# Designing a minibinder for a Paenibacillus protein

The target was a copper amine oxidase-like N-terminal domain-containing protein from Paenibacillus.

Target sequence: MMGLRSKVGMGLLAMTLLVPTMASAAEETTTDSSTTVVVNGTEFPAVKNMTITMWLGSMVMDINGERTVTMDVVPEIINQMTYVPLKYFADAIGAELTWSENGVYTTLTTDELTASFKHGDTVIMVNGAEVELGAYIGEKDGRTLVPIRALGSLLGWTIGYELDGTIYLTKAFK

Starting minibinder: VIVFEDLDVRGKTIWEVVREIMRRIRAEAGADSDDLGFDAEAIRALKDHLRRRYPGLTADPPPQ

Predicted starting complex, target first:
Amino acid sequence: MMGLRSKVGMGLLAMTLLVPTMASAAEETTTDSSTTVVVNGTEFPAVKNMTITMWLGSMVMDINGERTVTMDVVPEIINQMTYVPLKYFADAIGAELTWSENGVYTTLTTDELTASFKHGDTVIMVNGAEVELGAYIGEKDGRTLVPIRALGSLLGWTIGYELDGTIYLTKAFK
Amino acid sequence: VIVFEDLDVRGKTIWEVVREIMRRIRAEAGADSDDLGFDAEAIRALKDHLRRRYPGLTADPPPQ
């Protein structure tokens, strides 16, 4: 019986969630980008964001629980830090990757910044300024591997880990 | 506010349940909120909650 009770709950929520910003929006928070989700009586904040999930040793990357991408290299621990393939992270967040003519330098461009680096760098250029990563830019099987906490944090992404090897990358929008 | 009271968890991993919740909150919220989700702290809290509430769930990784 899929969704029988959730349909009842959604009927109530639909009345409160689908109400426009008029008087009925007064029960709904209309002043921020978050919504309260209640699961079995426990509250969890939901926000406008993007969520990317990867797993150590797995070729699977998930985007927003809706789209699965198969990578050709896997996330792994290198020098006690989590590394992920740059290409797939960049593709997922809509960043552009370009390379210098000799292939030595990689440039990553987002709406917010431009970063330039090469294999082995521990200091990279971000918007024309030097930034210490605290870890080196890696490579494996023809893919650039990046220390995701360091690089992701520079890009405004929050990184979370589970003991089972799950890696969460989240960024709030607005 | 979006409420989930009776989840169908039969044969699912914790990850699959979390994915389903993420999809359903976006469907409930409509077009203005098609990018609703959870940050890493909320995902961890939700997974811990699901483990306690549904002890038969597993934390299997996705298929290779």

All structures and binding outcomes here are predictions from modelled complexes, not measurements.

## The binder's middle loop and second helix

The first trial made the replacement D35L in the starting design, which served as the incumbent, or best design so far. Binder D35 lay against target K48 and shared a backbone hydrogen bond with target N49. The modelled interaction was essentially unchanged, so the incumbent stayed. Leucine preserved both contacts and also reached target F173, suggesting that this position did not need a negative charge.

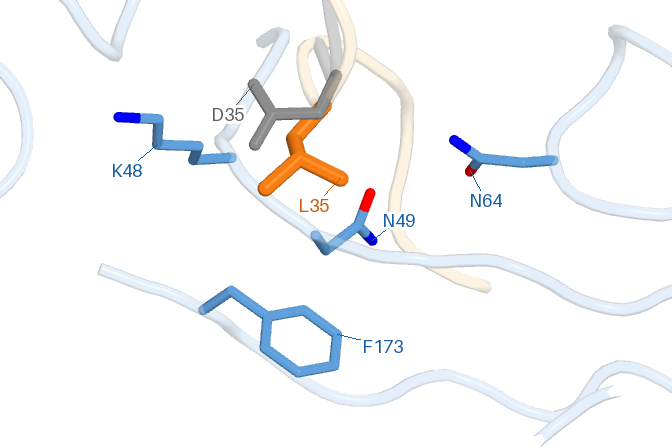
D35L near target K48, N49, N64 and F173, with the old side chain gray, the new one orange and target residues blue. These views use one predicted model apiece and draw its polar contacts as dashes; the text follows the consensus of the predictions, so the two can differ.

Trial 2 tested A42E in the second helix, where alanine only grazed target F44 and P45. The design ranked level with the incumbent and was not kept. Glutamate leaned on P45 and the binder shifted its pose, but a charged tip presumably had little to gain beside these nonpolar rings.

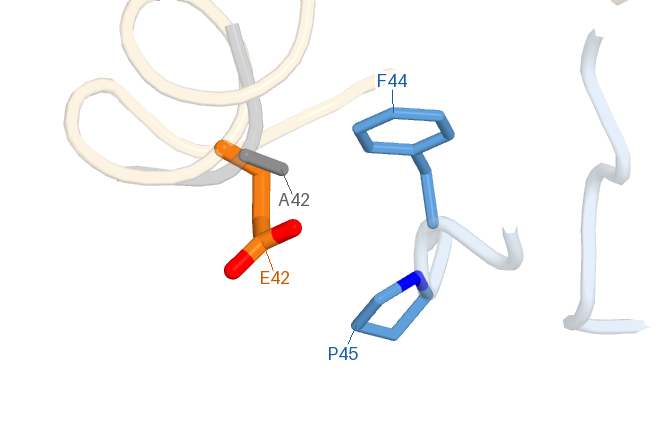
A42E beside target F44 and P45.

In trial 3, L36V shortened a loop side chain that rested on target A46, V47 and K48. By the model, binding was about as likely as before, and leucine stayed. Valine held only A46. New contacts elsewhere, including binder I21 against target V39, may have offset the loss.

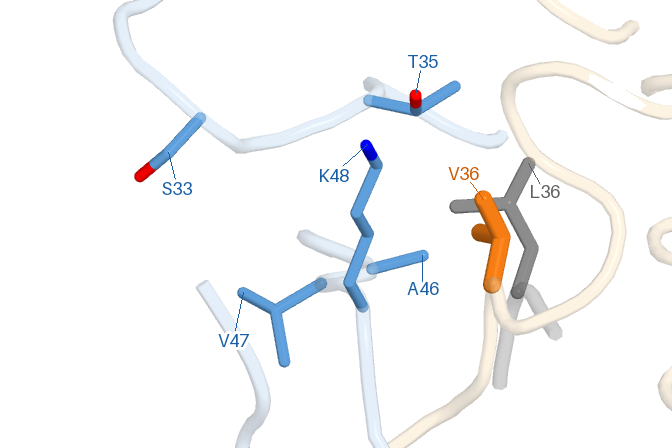
L36V with target S33, T35, A46, V47 and K48.

Trial 4 introduced G37S, at a glycine whose backbone was hydrogen-bonded to that of target V47. The modelled interface improved, and this design became the incumbent. Serine retained the backbone pairing and added a hydrogen bond to target N64. A small hydroxyl suits an amide neighbour, and giving up glycine's flexibility may also have steadied the loop.

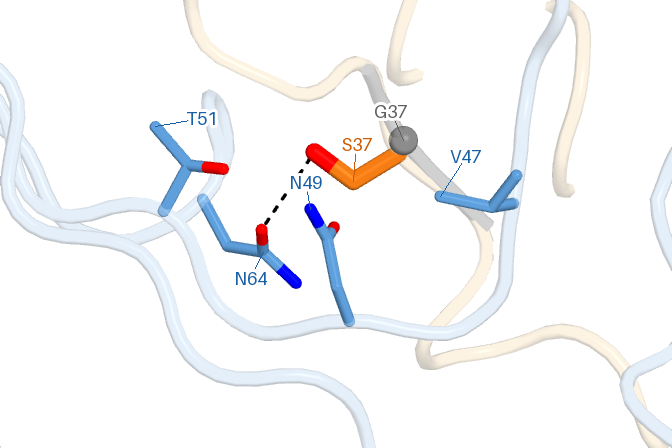
G37S among target V47, N49, T51 and N64.

Trial 5 tried L36I, with the leucine now touching target A46 and V47. The ranking hardly moved, and the replacement was set aside. Isoleucine kept both neighbours and added target T35, while other contacts came and went. The site seemed tolerant of different aliphatic shapes.

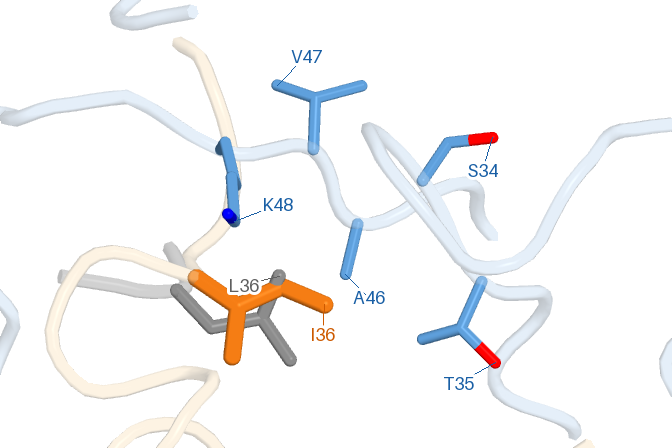
L36I with target S34, T35, A46, V47 and K48, the old binder superposed on the new pose.

Trial 6 combined L36I with L46F. Binder L36 met target A46 and V47, while L46, in the second helix, sat against target V39 and F44. The pair was far less likely to bind, by the model, and was dropped. No reliable binding arrangement emerged. Since L36I alone had been neutral, suspicion fell on L46F, whose rigid ring may not have fitted the leucine's space.

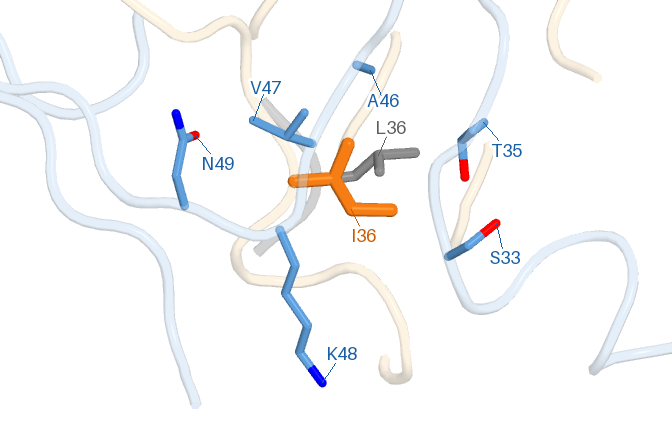
L36I with target S33, T35, A46, V47, K48 and N49.

## The chain ends, middle loop and first helix

Trial 7 changed both ends of the binder with V1I and Q64I. V1 had only brushed target T36 and V38, and Q64 target M59 and V60. The design ranked lower and was discarded. Both isoleucines remained marginal, the first near T36 and V38 and the last near V60. These contacts neither explained the decline nor singled out a replacement.

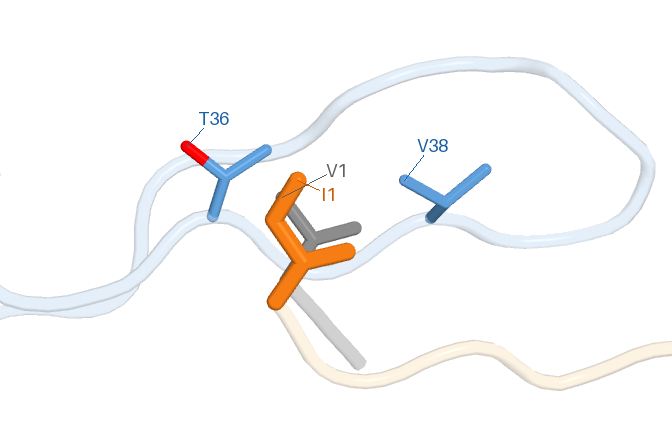
V1I beside target T36 and V38.

Trial 8 made D39T, at a loop aspartate in glancing contact with target N49, T51 and T170. The modelled interaction was neither stronger nor weaker, leaving the incumbent in place. Threonine was similarly peripheral, skimming target V47, N49 and T51, so the charge here probably mattered little.

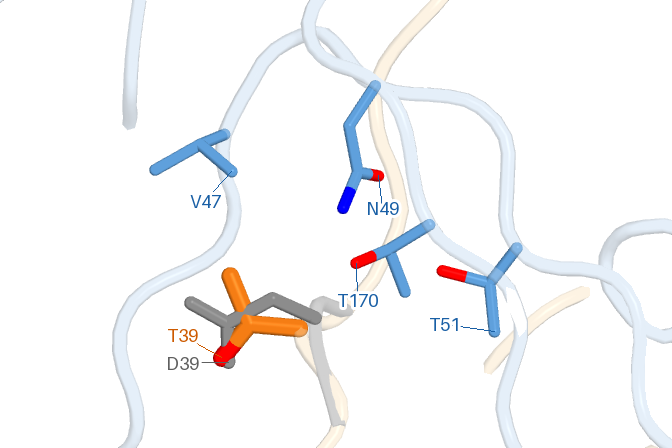
D39T near target V47, N49, T51 and T170.

Trial 9 paired I25V with L36I. Binder I25, in the first helix, lay on target V37, and L36 on target A46 and V47. Together they were predicted to stabilize the complex, and both were carried forward. Valine still touched V37, isoleucine added target K48, and binder F38 gained contact with target F44. As L36I alone had made no difference, the benefit probably required I25V, by itself or in combination. A shorter helix side chain may have let its neighbours settle more snugly.

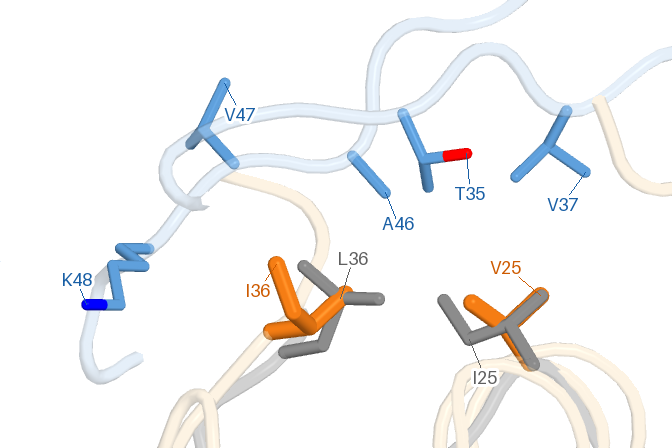
I25V and L36I with target T35, V37, A46, V47 and K48, the old binder superposed on the new pose.

In trial 10, D34R reversed the charge of a loop residue with no persistent target contact. The modelled interface deteriorated, and aspartate was retained. Arginine found no lasting partner either, so direct contacts offered no explanation. A positive charge near target K48 may have been unfavorable.

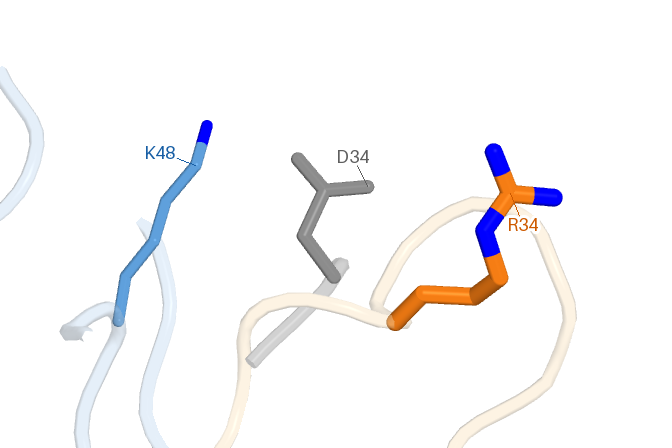
D34R near target K48.

## The paired strand and the loop beside N49

Trial 11 tested F4Y in the binder's first strand. The phenylalanine covered target V37 and V39, while its backbone paired with target V38 and N40. This design ranked below the incumbent and was not adopted. Tyrosine kept the pairing and V37 and touched target S6, but lost V39. The added hydroxyl may have displaced the ring from its nonpolar seat.

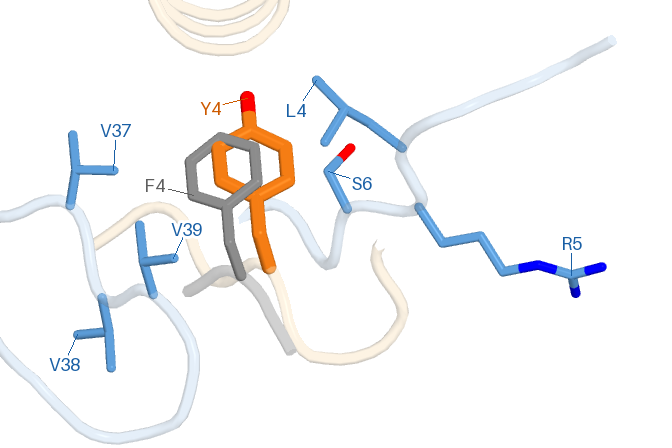
F4Y with target L4, R5, S6, V37, V38 and V39.

Trial 12 made I2Q in the same strand, where isoleucine formed backbone hydrogen bonds with target T36 and V38. The modelled interaction weakened, so isoleucine stayed. Glutamine made the same bonds, which left the cause unclear. Isoleucine's branched side chain favors strand geometry and may have supported the pairing better.

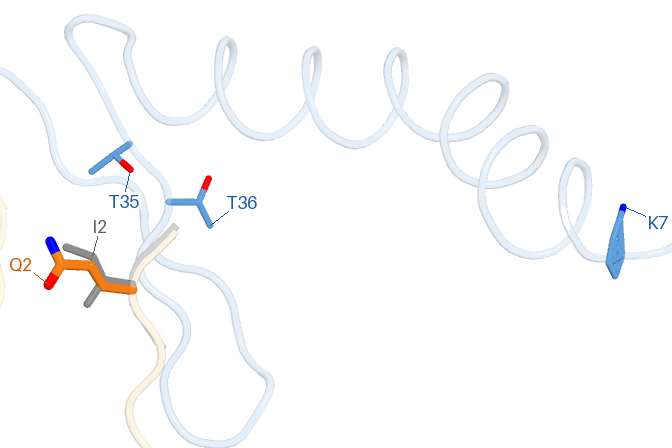
I2Q near target K7, T35 and T36.

Trial 13 tried D35S. In this incumbent, binder D35 touched target F173 as well as pairing with the backbone of target N49. Binding became less likely, by the model, and the replacement was rejected. Serine kept the backbone bond but no longer reached F173. Given that leucine had been tolerated earlier, side-chain reach probably counted for more than charge.

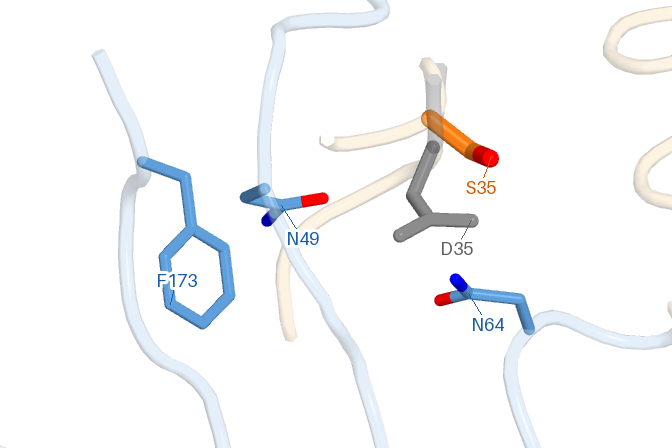
D35S with target N49, N64 and F173.

## The surfaces around target V37 and E66

Trial 14 replaced two binder phenylalanines through F4S and F38V. F4 lay over target V37 and V39 within the paired strand. F38 contacted target V37, F44, P45 and A46, and its backbone bonded to target T51. The design ranked far lower and was abandoned. The model could not place it with confidence. Removing so much nonpolar surface at once was a plausible cause, though neither replacement could be blamed individually.

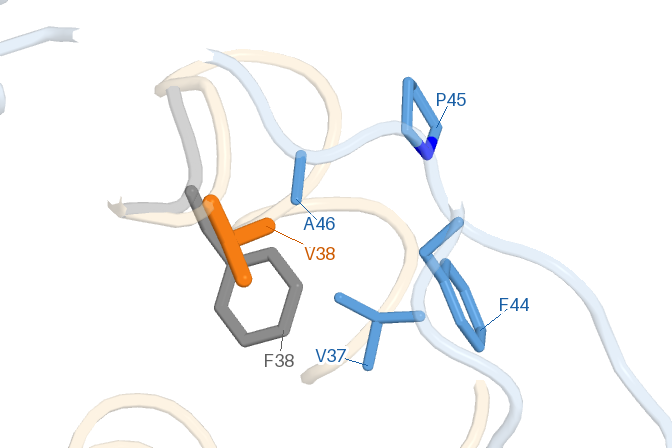
F38V with target V37, F44, P45 and A46.

Trial 15 introduced R26N in the first helix, where arginine lay along target N64 and E66 and formed a salt bridge with E66. The replacement was predicted to destabilize the complex severely, and arginine remained. Asparagine still touched E66 but lost both the salt bridge and N64. This site apparently called for a long, positively charged side chain.

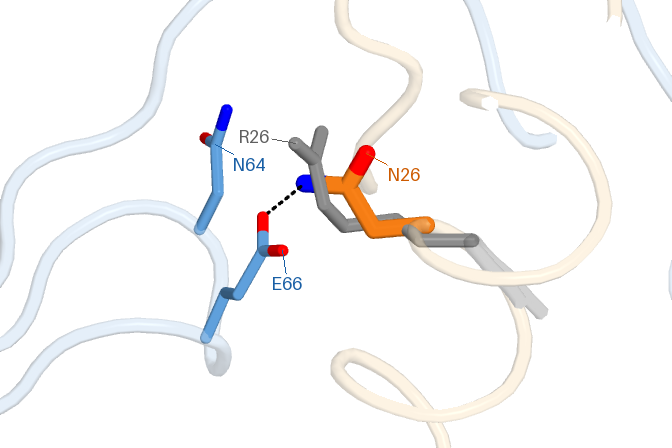
R26N beside target N64 and E66.

Trial 16 made F38L, at the ring that spanned target V37, F44, P45 and A46. The modelled interaction grew stronger, giving a new incumbent. Of those neighbours leucine held only A46, but its backbone now bonded to target N49 as well as T51. Binder S37 also gained hydrogen bonds to N49. The smaller side chain may have let the loop seat better, trading nonpolar contact for hydrogen bonding.

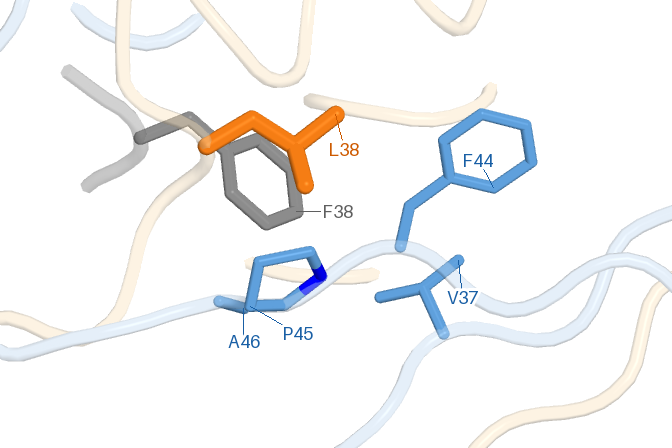
F38L with target V37, F44, P45 and A46.

Trial 17 tested F4W, with the phenylalanine now resting against target S6, V37 and V39. The modelled interface deteriorated sharply, and the incumbent stood. Tryptophan maintained the backbone pairing, but its side chain held only V37. Like tyrosine, it lost V39, suggesting that this site could not accommodate a larger or more polar ring.

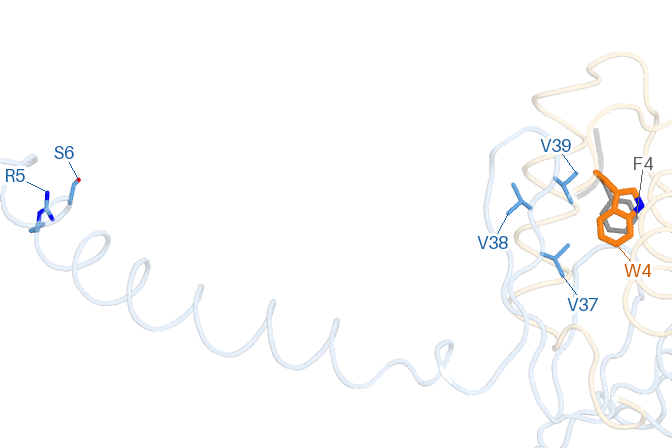
F4W with target R5, S6, V37, V38 and V39.

## The whole interface

The best design came from trial 16 and carried I25V, L36I, G37S and F38L. It ranked far above the starting design, and its interface was predicted with confidence.

Final minibinder: VIVFEDLDVRGKTIWEVVREIMRRVRAEAGADSDDISLDAEAIRALKDHLRRRYPGLTADPPPQ

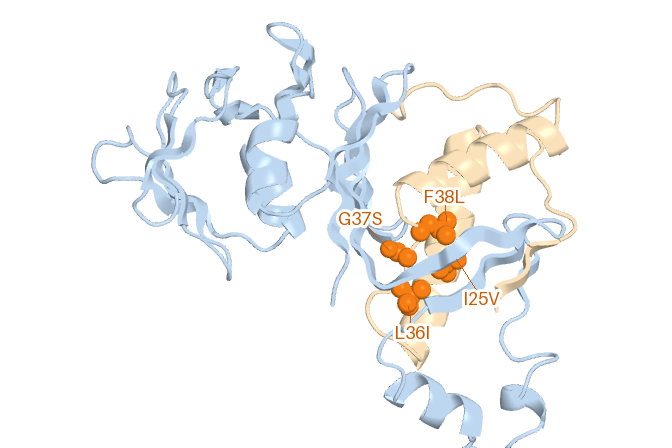
The final complex, with the target pale blue, the binder pale orange and side chains that differ from the start shown as orange spheres.

The predictions favor a binder that pairs its backbone with the target in two places: the first strand along target T36, V38 and N40, and the middle loop along target V47 and N49. On the strand, they prefer isoleucine to glutamine at binder position 2, and phenylalanine at position 4 to cover target V37 and V39. In the loop, they favor enough length at 35 to reach target F173, an aliphatic residue at 36, serine at 37 to bond with target N49 and N64, and leucine over phenylalanine at 38.

In the helices, the model favors arginine at binder position 26 opposite target E66, valine at 25 when paired with isoleucine at 36, and probably leucine at 46 against target V39 and F44. Binder W15 against target W55, and salt bridges from binder R19 and K47 to target D62 and E162 respectively, also featured in the interface but were never varied.

The predictions argue most strongly against tryptophan at binder position 4, losing the salt bridge at 26, shrinking 4 and 38 together to serine and valine, and probably an aromatic ring at 46. They also disfavor tyrosine at 4, arginine at 34, serine at 35 and isoleucine at both chain ends together.